# Substitutions in a nanobody against a heavy metal transporter

The target was a heavy metal transporter from Actinomycetota, or possibly one domain of it.

Target sequence: MSEQQWSATGLTCGHCSQSVTKNLSALAGVTSVNIDVKPDEASHITTIADRDLSADEVFGALRASGNYVLVR

Starting nanobody, numbered sequentially along the chain: QWQLVESGGGLVQAGGSLRLSCTASGFSIRDYFLGWYRQTAGNEREWVALIGREGTPYYADSVKGRFTISRDNAKNTVYLQMNSLKPEDTAVYYCTAMNLYYDPDEPYEYWGQGTPVTVSS

Predicted starting complex, target first:
């Protein structure tokens, strides 16, 4: 299992995190998604999957949910 | 000078097809996440299709199975093939190039001026 940490800006509420969780969980091999929403700073996203996820596919899932951007 | 230019829009009967093109100049699309959005009067722009730097496509539920996004990095162009068009697909279509990561010194998304598509019943 691969555990990865992502940071993203723009998430402001629990409804936002539900949509993001749905879209990230739909990526192939993802078994768990946890989002620690920080309305005024980057939110922290933890993914557990049977493979390493790419930044492209994570960004794609985020962008399908809303106007969210990754933070390095 | 940086630019995104859409083409291929127009009037088409329901059930018909159109292919939209969006060509970049002044920068390479290779490093950008690309997408198509659409907007009807009085509404916000809505996501239609996205394509990652490695070519993985993503589609809104309303267009899945009917639209195909593709990119040609050598031609610096992103395409949207629209099949089985419906009157509710009528909108102005915009292409976009997006940085995946926040950068305080540069814009993280770039937009074309839009190409209108009208689907008559």
């Amino acid at each position: 299992m691969s555990e990865q940490q992502w940071s993203a800006t723009g998430l402001t509420c629990g409804h936002c995190s539900q949509s993001v969780t749905k879209n990230l969980s739909a990526l192939a091999g993802v078994t768990s998604v946890n989002i620690d929403v920080k309305p005024d700073e980057a939110s922290h996203i933890t993914t557990i999957a049977d493979r390493d996820l790419s930044a492209d596919e994570v960004f794609g899932a985020l962008r399908a949910s809303g106007n969210y951007v990754l933070v390095r | 000078q940086w630019q995104l230019v859409e083409s291929g829009g127009g009037l088409v009967q329901a059930g018909g097809s159109l292919r939209l093109s969006c060509t970049a100049s002044g920068f390479s699309i290779r490093d950008y996440f690309l997408g198509w959005y659409r907007q009807t009067a009085g509404n916000e722009r809505e996501w239609v299709a996205l394509i990652g730097r490695e070519g993985t496509p993503y589609y809104a539920d309303s267009v899945k199975g009917r639209f195909t996004i593709s990119r040609d990095n050598a031609k610096n162009t992103v395409y949207l093939q629209m099949n089985s068009l419906k009157p509710e697909d009528t909108a102005v279509y915009y292409c976009t190039a997006m940085n995946l990561y926040y950068d305080p010194d540069e814009p993280y998304e770039y937009w074309g001026q839009g190409t209108p598509v009208t689907v008559s019943s």

All structures and binding outcomes described here were computed by a prediction model rather than measured.

## F to V at position 33

With F to V at position 33, in CDR1, the mutant was predicted to rank below the starting design, which remained the baseline. F33 had lain against target residues D56, F59 and G60, whereas valine reached only F59. Binder L50 picked up the contact with G60, but binder L100 lost its backbone hydrogen bond to target L70. Valine was probably too small to cover this helical surface.

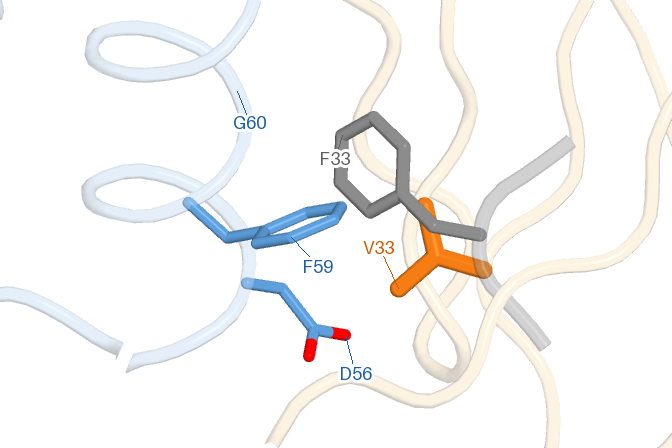
F to V at position 33, with the old side chain in gray, the new one in orange and target D56, F59 and G60 in blue. Only one of the repeated predictions is pictured each time, with dashes for its possible hydrogen bonds; the discussion ignores those that don't recur across predictions.

## L to W at position 100

The mutant carrying L to W at position 100, in CDR3, was expected to lose affinity and was set aside. Leucine had fitted against target A55, D56 and F59 while its backbone paired with target L70. Tryptophan could not be placed reliably, which suggested that its large ring did not fit between the target's helix and loop.

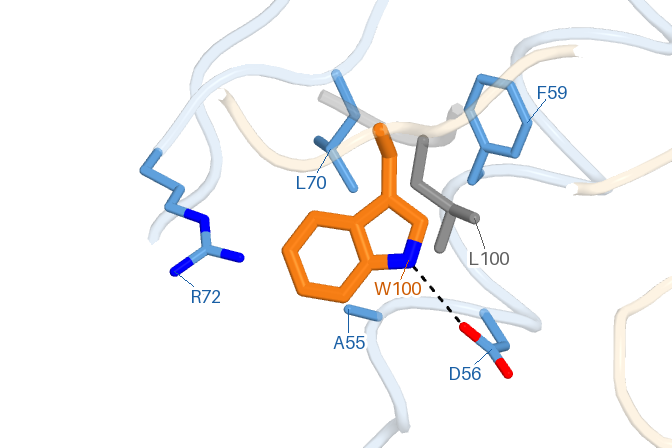
L to W at position 100, beside target A55, D56, F59, L70 and R72.

## M to W at position 98

Relative to the baseline, M to W at position 98 greatly weakened the predicted association, and methionine stayed. This CDR3 residue had rested against target F59 and R63, but the mutant's binding geometry was uncertain. A flexible methionine can adapt to both an aromatic ring and an arginine side chain, as a bulky, rigid indole presumably could not here.

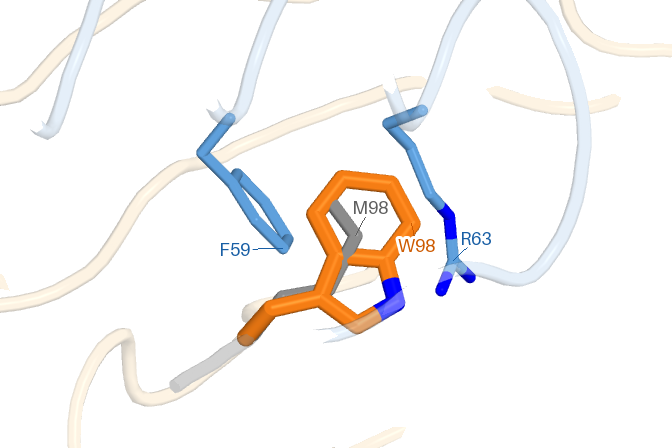
M to W at position 98, overlaid on the earlier design's pose, with target F59 and R63.

## F to H at position 33, R to T at 53 and E to L at 54

The model indicated that combining F to H at position 33, R to T at position 53 and E to L at position 54 weakened the interface. In the baseline, F33 covered the target helix, R53 in CDR2 formed a salt bridge with target D56, and its neighbour E54 only grazed that aspartate. None of the new residues had a dependable placement, and the loss could not be traced to any one of them. All were discarded.

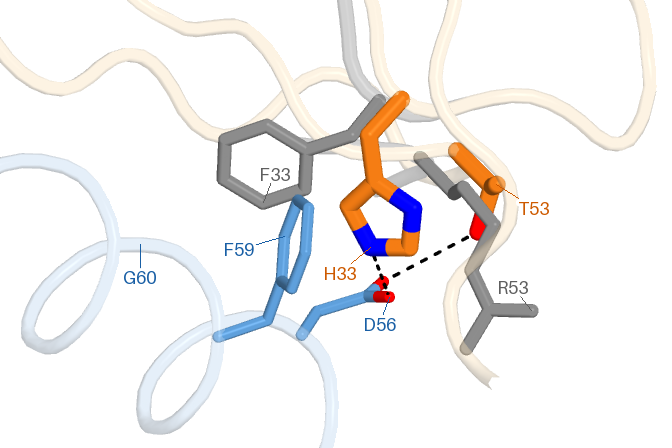
F to H at position 33 and R to T at position 53, near target D56, F59 and G60.

## M to E at position 98

For M to E at position 98, the model expected binding to fall, so the baseline stood. Glutamate kept the contact with target R63 and added a salt bridge to it, but no longer touched F59. Binder F33 also lost target G60, and binder R53 lost its packing and backbone hydrogen bond with target D56. The new charge pair apparently did not repay these losses.

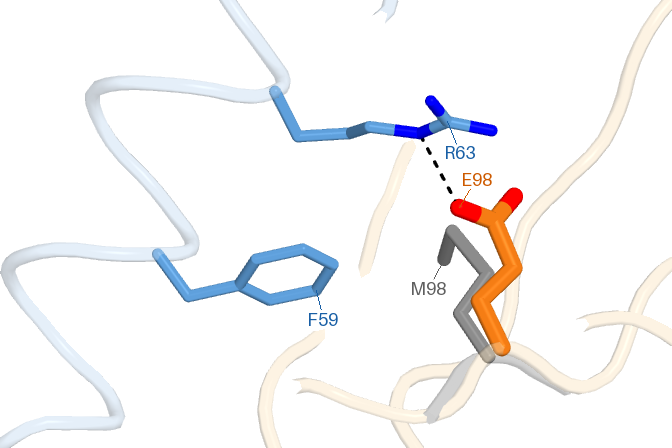
M to E at position 98, with target F59 and R63.

## M to Q at position 98

With M to Q at position 98, the nanobody ranked below the baseline in predicted binding, and methionine was again retained. The model found no reliable arrangement to replace methionine's contacts with target F59 and R63. Because glutamine is similar in length but polar, the result suggested that nonpolar character mattered here as well as size.

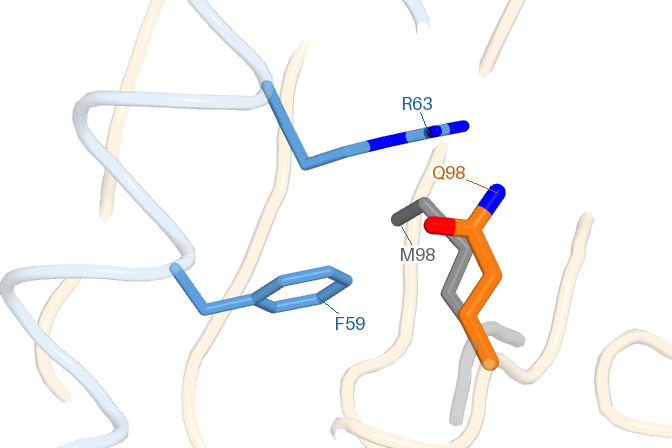
M to Q at position 98, beside target F59 and R63.

## L to G at position 50

The mutant with L to G at position 50, in CDR2, was predicted to keep roughly the baseline's affinity and was not adopted. Leucine had leaned on target R63, while glycine made no lasting contact. Binder E54 now lay against target D56, adding packing but bringing like charges together. The leucine contact seemed dispensable in this setting.

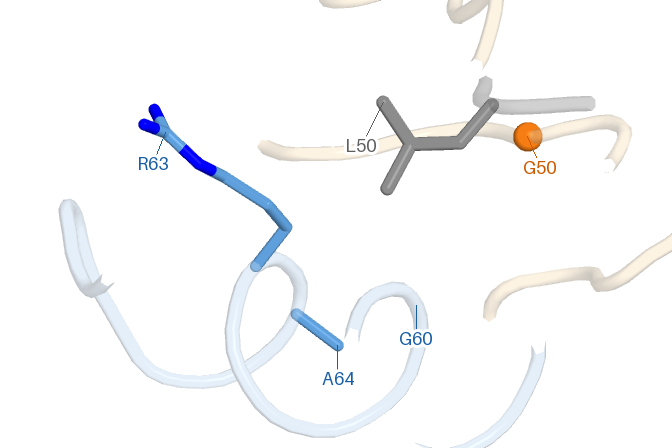
L to G at position 50, near target G60, R63 and A64.

## Y to V at position 58

Compared with the baseline, Y to V at position 58 strengthened the modelled association, and this mutant became the new baseline. The CDR2 tyrosine had touched target G60, whereas valine had no persistent partner on the target. The contacts did not explain the gain.

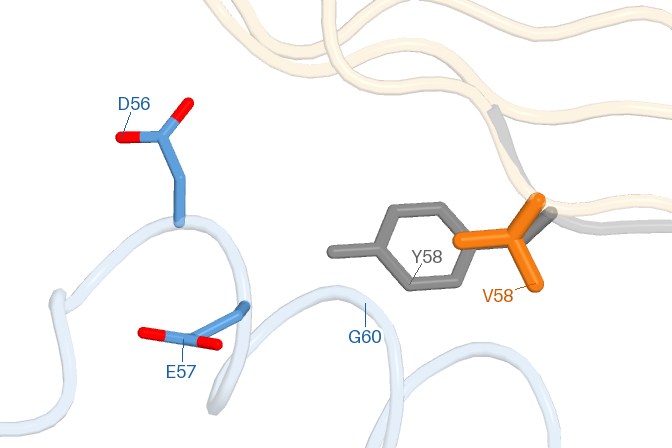
Y to V at position 58, with target D56, E57 and G60.

## L to I at position 100, Y to I at 108 and E to D at 109

According to the model, L to I at position 100, Y to I at position 108 and E to D at position 109 together strengthened the interface. All three CDR3 substitutions joined V58 in the baseline.

I100 preserved the packing on target A55 and F59 and the backbone bond to L70, but lost D56. I108 gave up tyrosine's contact with target V69 and only brushed R63. The shorter D109 maintained the salt bridge to R63, although the hydrogen bond from binder framework residue Y37 to that arginine disappeared. These losses offered no clear reason for the improvement, and no single substitution could be credited.

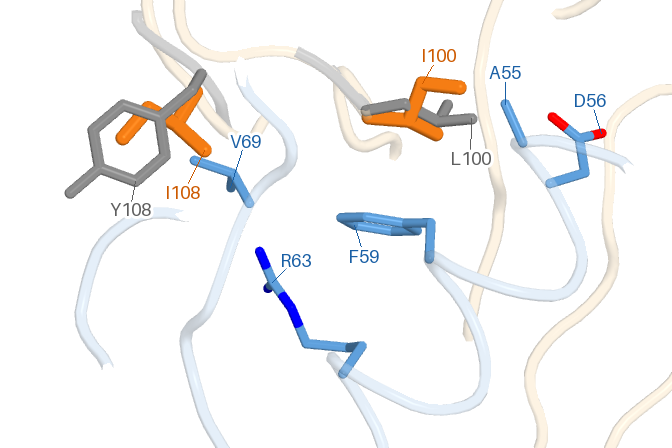
L to I at position 100 and Y to I at position 108, among target A55, D56, F59, R63 and V69.

## R to Y at position 53

For R to Y at position 53, binding was expected to decline, and arginine was kept. Tyrosine retained the packing and backbone hydrogen bond with target D56 but, being neutral, could not form the salt bridge. This mutant alone could not distinguish the cost of removing the charge from that of introducing a rigid ring.

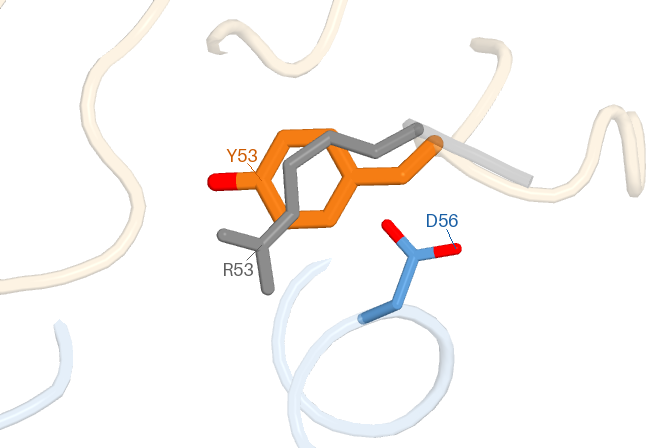
R to Y at position 53, beside target D56.

## E to N at position 54

With E to N at position 54, the nanobody ranked alongside the baseline in predicted binding, so glutamate stayed. Its marginal contact with target D56 vanished with asparagine, and binder Y37 regained its hydrogen bond to target R63. Removing an acid near another acid can relieve repulsion, but this position was probably too peripheral for that to matter.

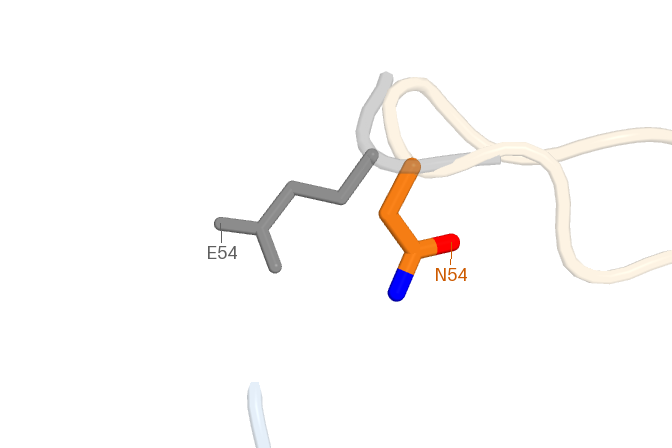
E to N at position 54, with no target residue near enough to be drawn.

## R to L at position 53

The mutant bearing R to L at position 53 was expected to retain about the same affinity and did not replace the baseline. Like tyrosine, leucine kept the packing and backbone hydrogen bond with target D56 without the salt bridge. Binder E54 gained its own backbone hydrogen bond to D56, while their negative charges drew close. The salt bridge thus appeared replaceable, and tyrosine may have suffered from its shape or from lacking this compensation.

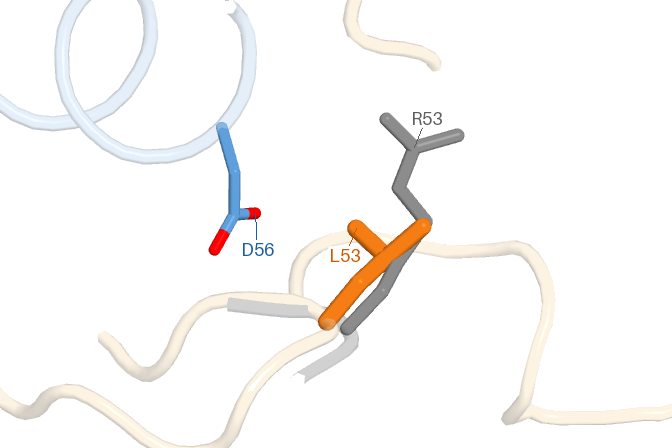
R to L at position 53, with target D56.

## G to S at position 52, M to A at 98 and I to L at 100

Relative to the baseline, G to S at position 52, M to A at position 98 and I to L at position 100 sharply weakened the computed association, and none was kept. In CDR2, serine pressed against target D56, which glycine had scarcely reached. L100 also recovered D56, while A98 held target F59 but lost R63. Shortening methionine was a plausible cause, given the other mutants at 98, but its effect was not isolated.

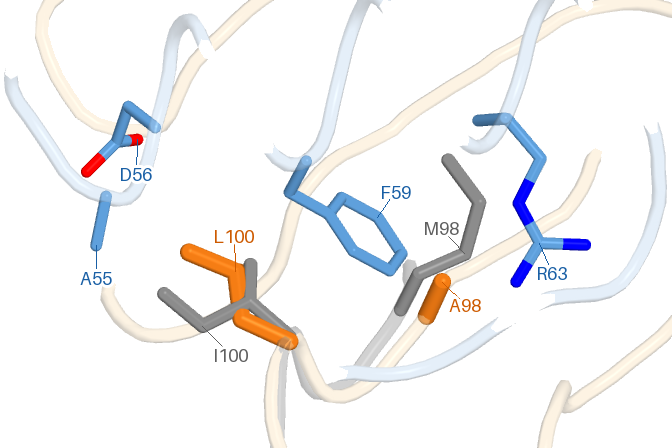
I to L at position 100 and M to A at position 98, near target A55, D56, F59 and R63.

## L to I at position 50

The model indicated that L to I at position 50 weakened the interface, and leucine remained. Isoleucine still met target R63, and binder Y37 regained its hydrogen bond there. However, binder F33 lost target G60, and binder R53 lost its packing and backbone hydrogen bond with target D56. Since glycine had been tolerated in an earlier baseline, branching near the backbone may have disturbed neighbouring contacts more than removing the side chain did.

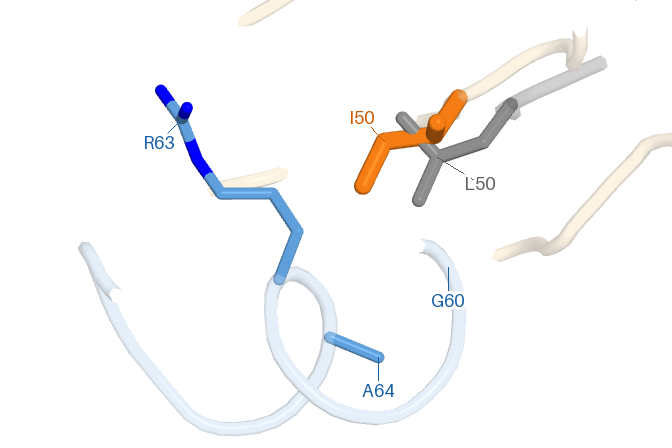
L to I at position 50, beside target G60, R63 and A64.

## Y to K at position 101

For Y to K at position 101, the model expected binding to fall steeply, and the baseline was unchanged. The CDR3 tyrosine had stretched across target L70, V71 and R72, whereas lysine could not be positioned with confidence. Losing the broad ring probably removed important packing, and a positive charge near R72 may have added repulsion.

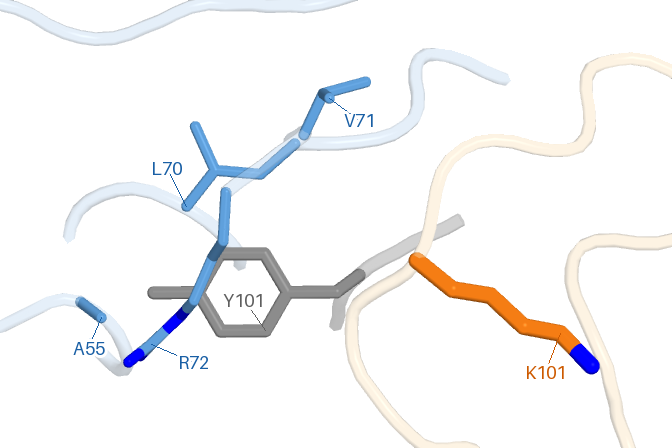
Y to K at position 101, with target A55, L70, V71 and R72.

## G to S at position 52, Y to N at 101 and D to I at 109

With G to S at position 52, Y to N at position 101 and D to I at position 109, predicted binding ranked far below the baseline, and the mutant was dropped. No trustworthy arrangement emerged. G52 had merely skimmed target D56, but Y101 had covered the target loop and D109 had paired with target R63. Removing the ring or the acid could each have been costly, though the effects were inseparable.

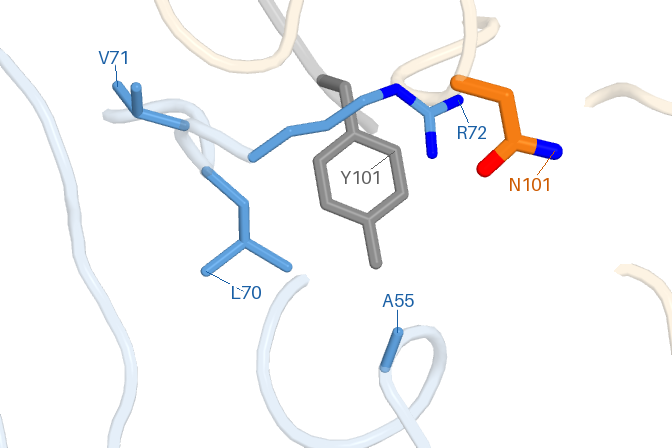
Y to N at position 101, overlaid on the earlier design's pose, with target A55, L70, V71 and R72.

## F to L at position 33, I to L at 108 and D to W at 109

The mutant combining F to L at position 33, I to L at position 108 and D to W at position 109 was predicted to lose much affinity and was not carried forward. Its contacts were uncertain. I108 had hardly touched the target, so the likelier causes were the loss of the F33 ring from the target helix and the replacement of an acid by a bulky neutral group beside target R63.

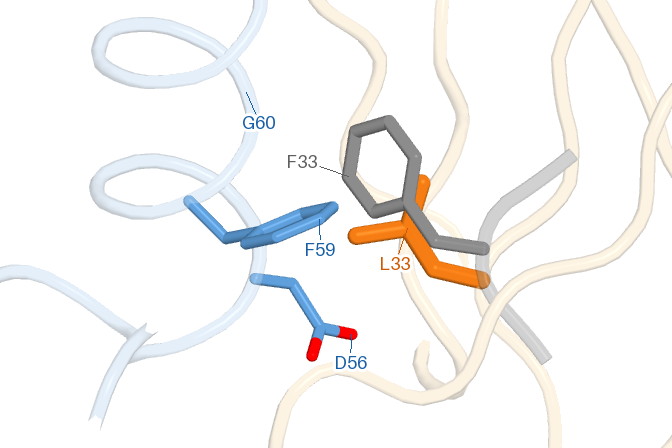
F to L at position 33, near target D56, F59 and G60.

## I to D at position 108

Against the baseline, I to D at position 108 strengthened the predicted association and was adopted. Isoleucine had only grazed target R63, while aspartate settled against V69. Binder Y37 recovered its hydrogen bond to R63, and binder I100 exchanged packing on target A55 for D56 and L70. An acid may have suited the surroundings of R63, but D108 showed no salt bridge, so better seating of CDR3 was also a plausible explanation.

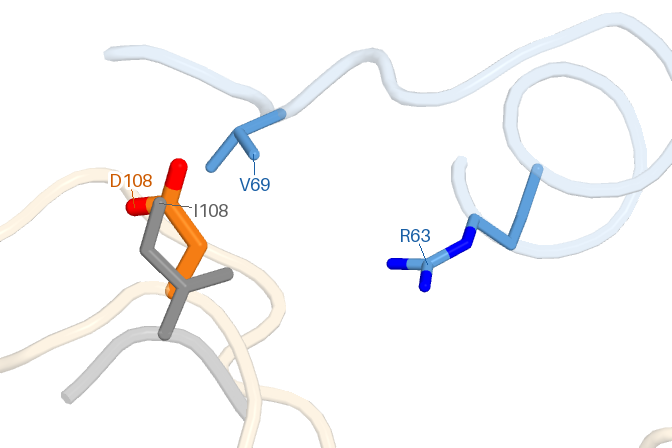
I to D at position 108, with target R63 and V69.

## The final design and what the target favored

The best design carried Y to V at position 58, L to I at position 100, Y to D at position 108 and E to D at position 109. It ranked far above the start in predicted binding, and its interface was modelled with confidence.

Final sequence: QWQLVESGGGLVQAGGSLRLSCTASGFSIRDYFLGWYRQTAGNEREWVALIGREGTPVYADSVKGRFTISRDNAKNTVYLQMNSLKPEDTAVYYCTAMNIYYDPDEPDDYWGQGTPVTVSS

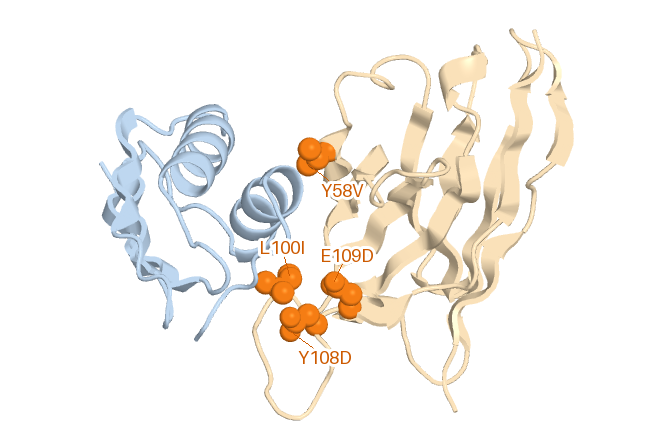
The whole final complex, with the target in pale blue, the binder in pale orange and side chains that differ from the start as orange spheres.

The predictions favored nonpolar cover for the target helix around F59, supplied by an aromatic F33, a flexible M98 and an aliphatic residue at binder position 100. Along the target loop, they favored the ring of binder Y101 across L70 to R72, with the backbones of binder I100 and Y102 bonded to L70. Target R63 was met by an acid at binder position 109 and a hydrogen bond from Y37, while framework W47 engaged target A64. Aspartate was preferred to isoleucine at binder position 108, and valine to tyrosine at 58. Position 53 accepted arginine or leucine, and 54 glutamate or asparagine.

The predictions disfavored valine at 33, isoleucine at 50, tyrosine at 53, bulky or polar replacements at 98, tryptophan at 100 and lysine at 101. They also argued against gaining a salt bridge at the expense of packing on the target helix.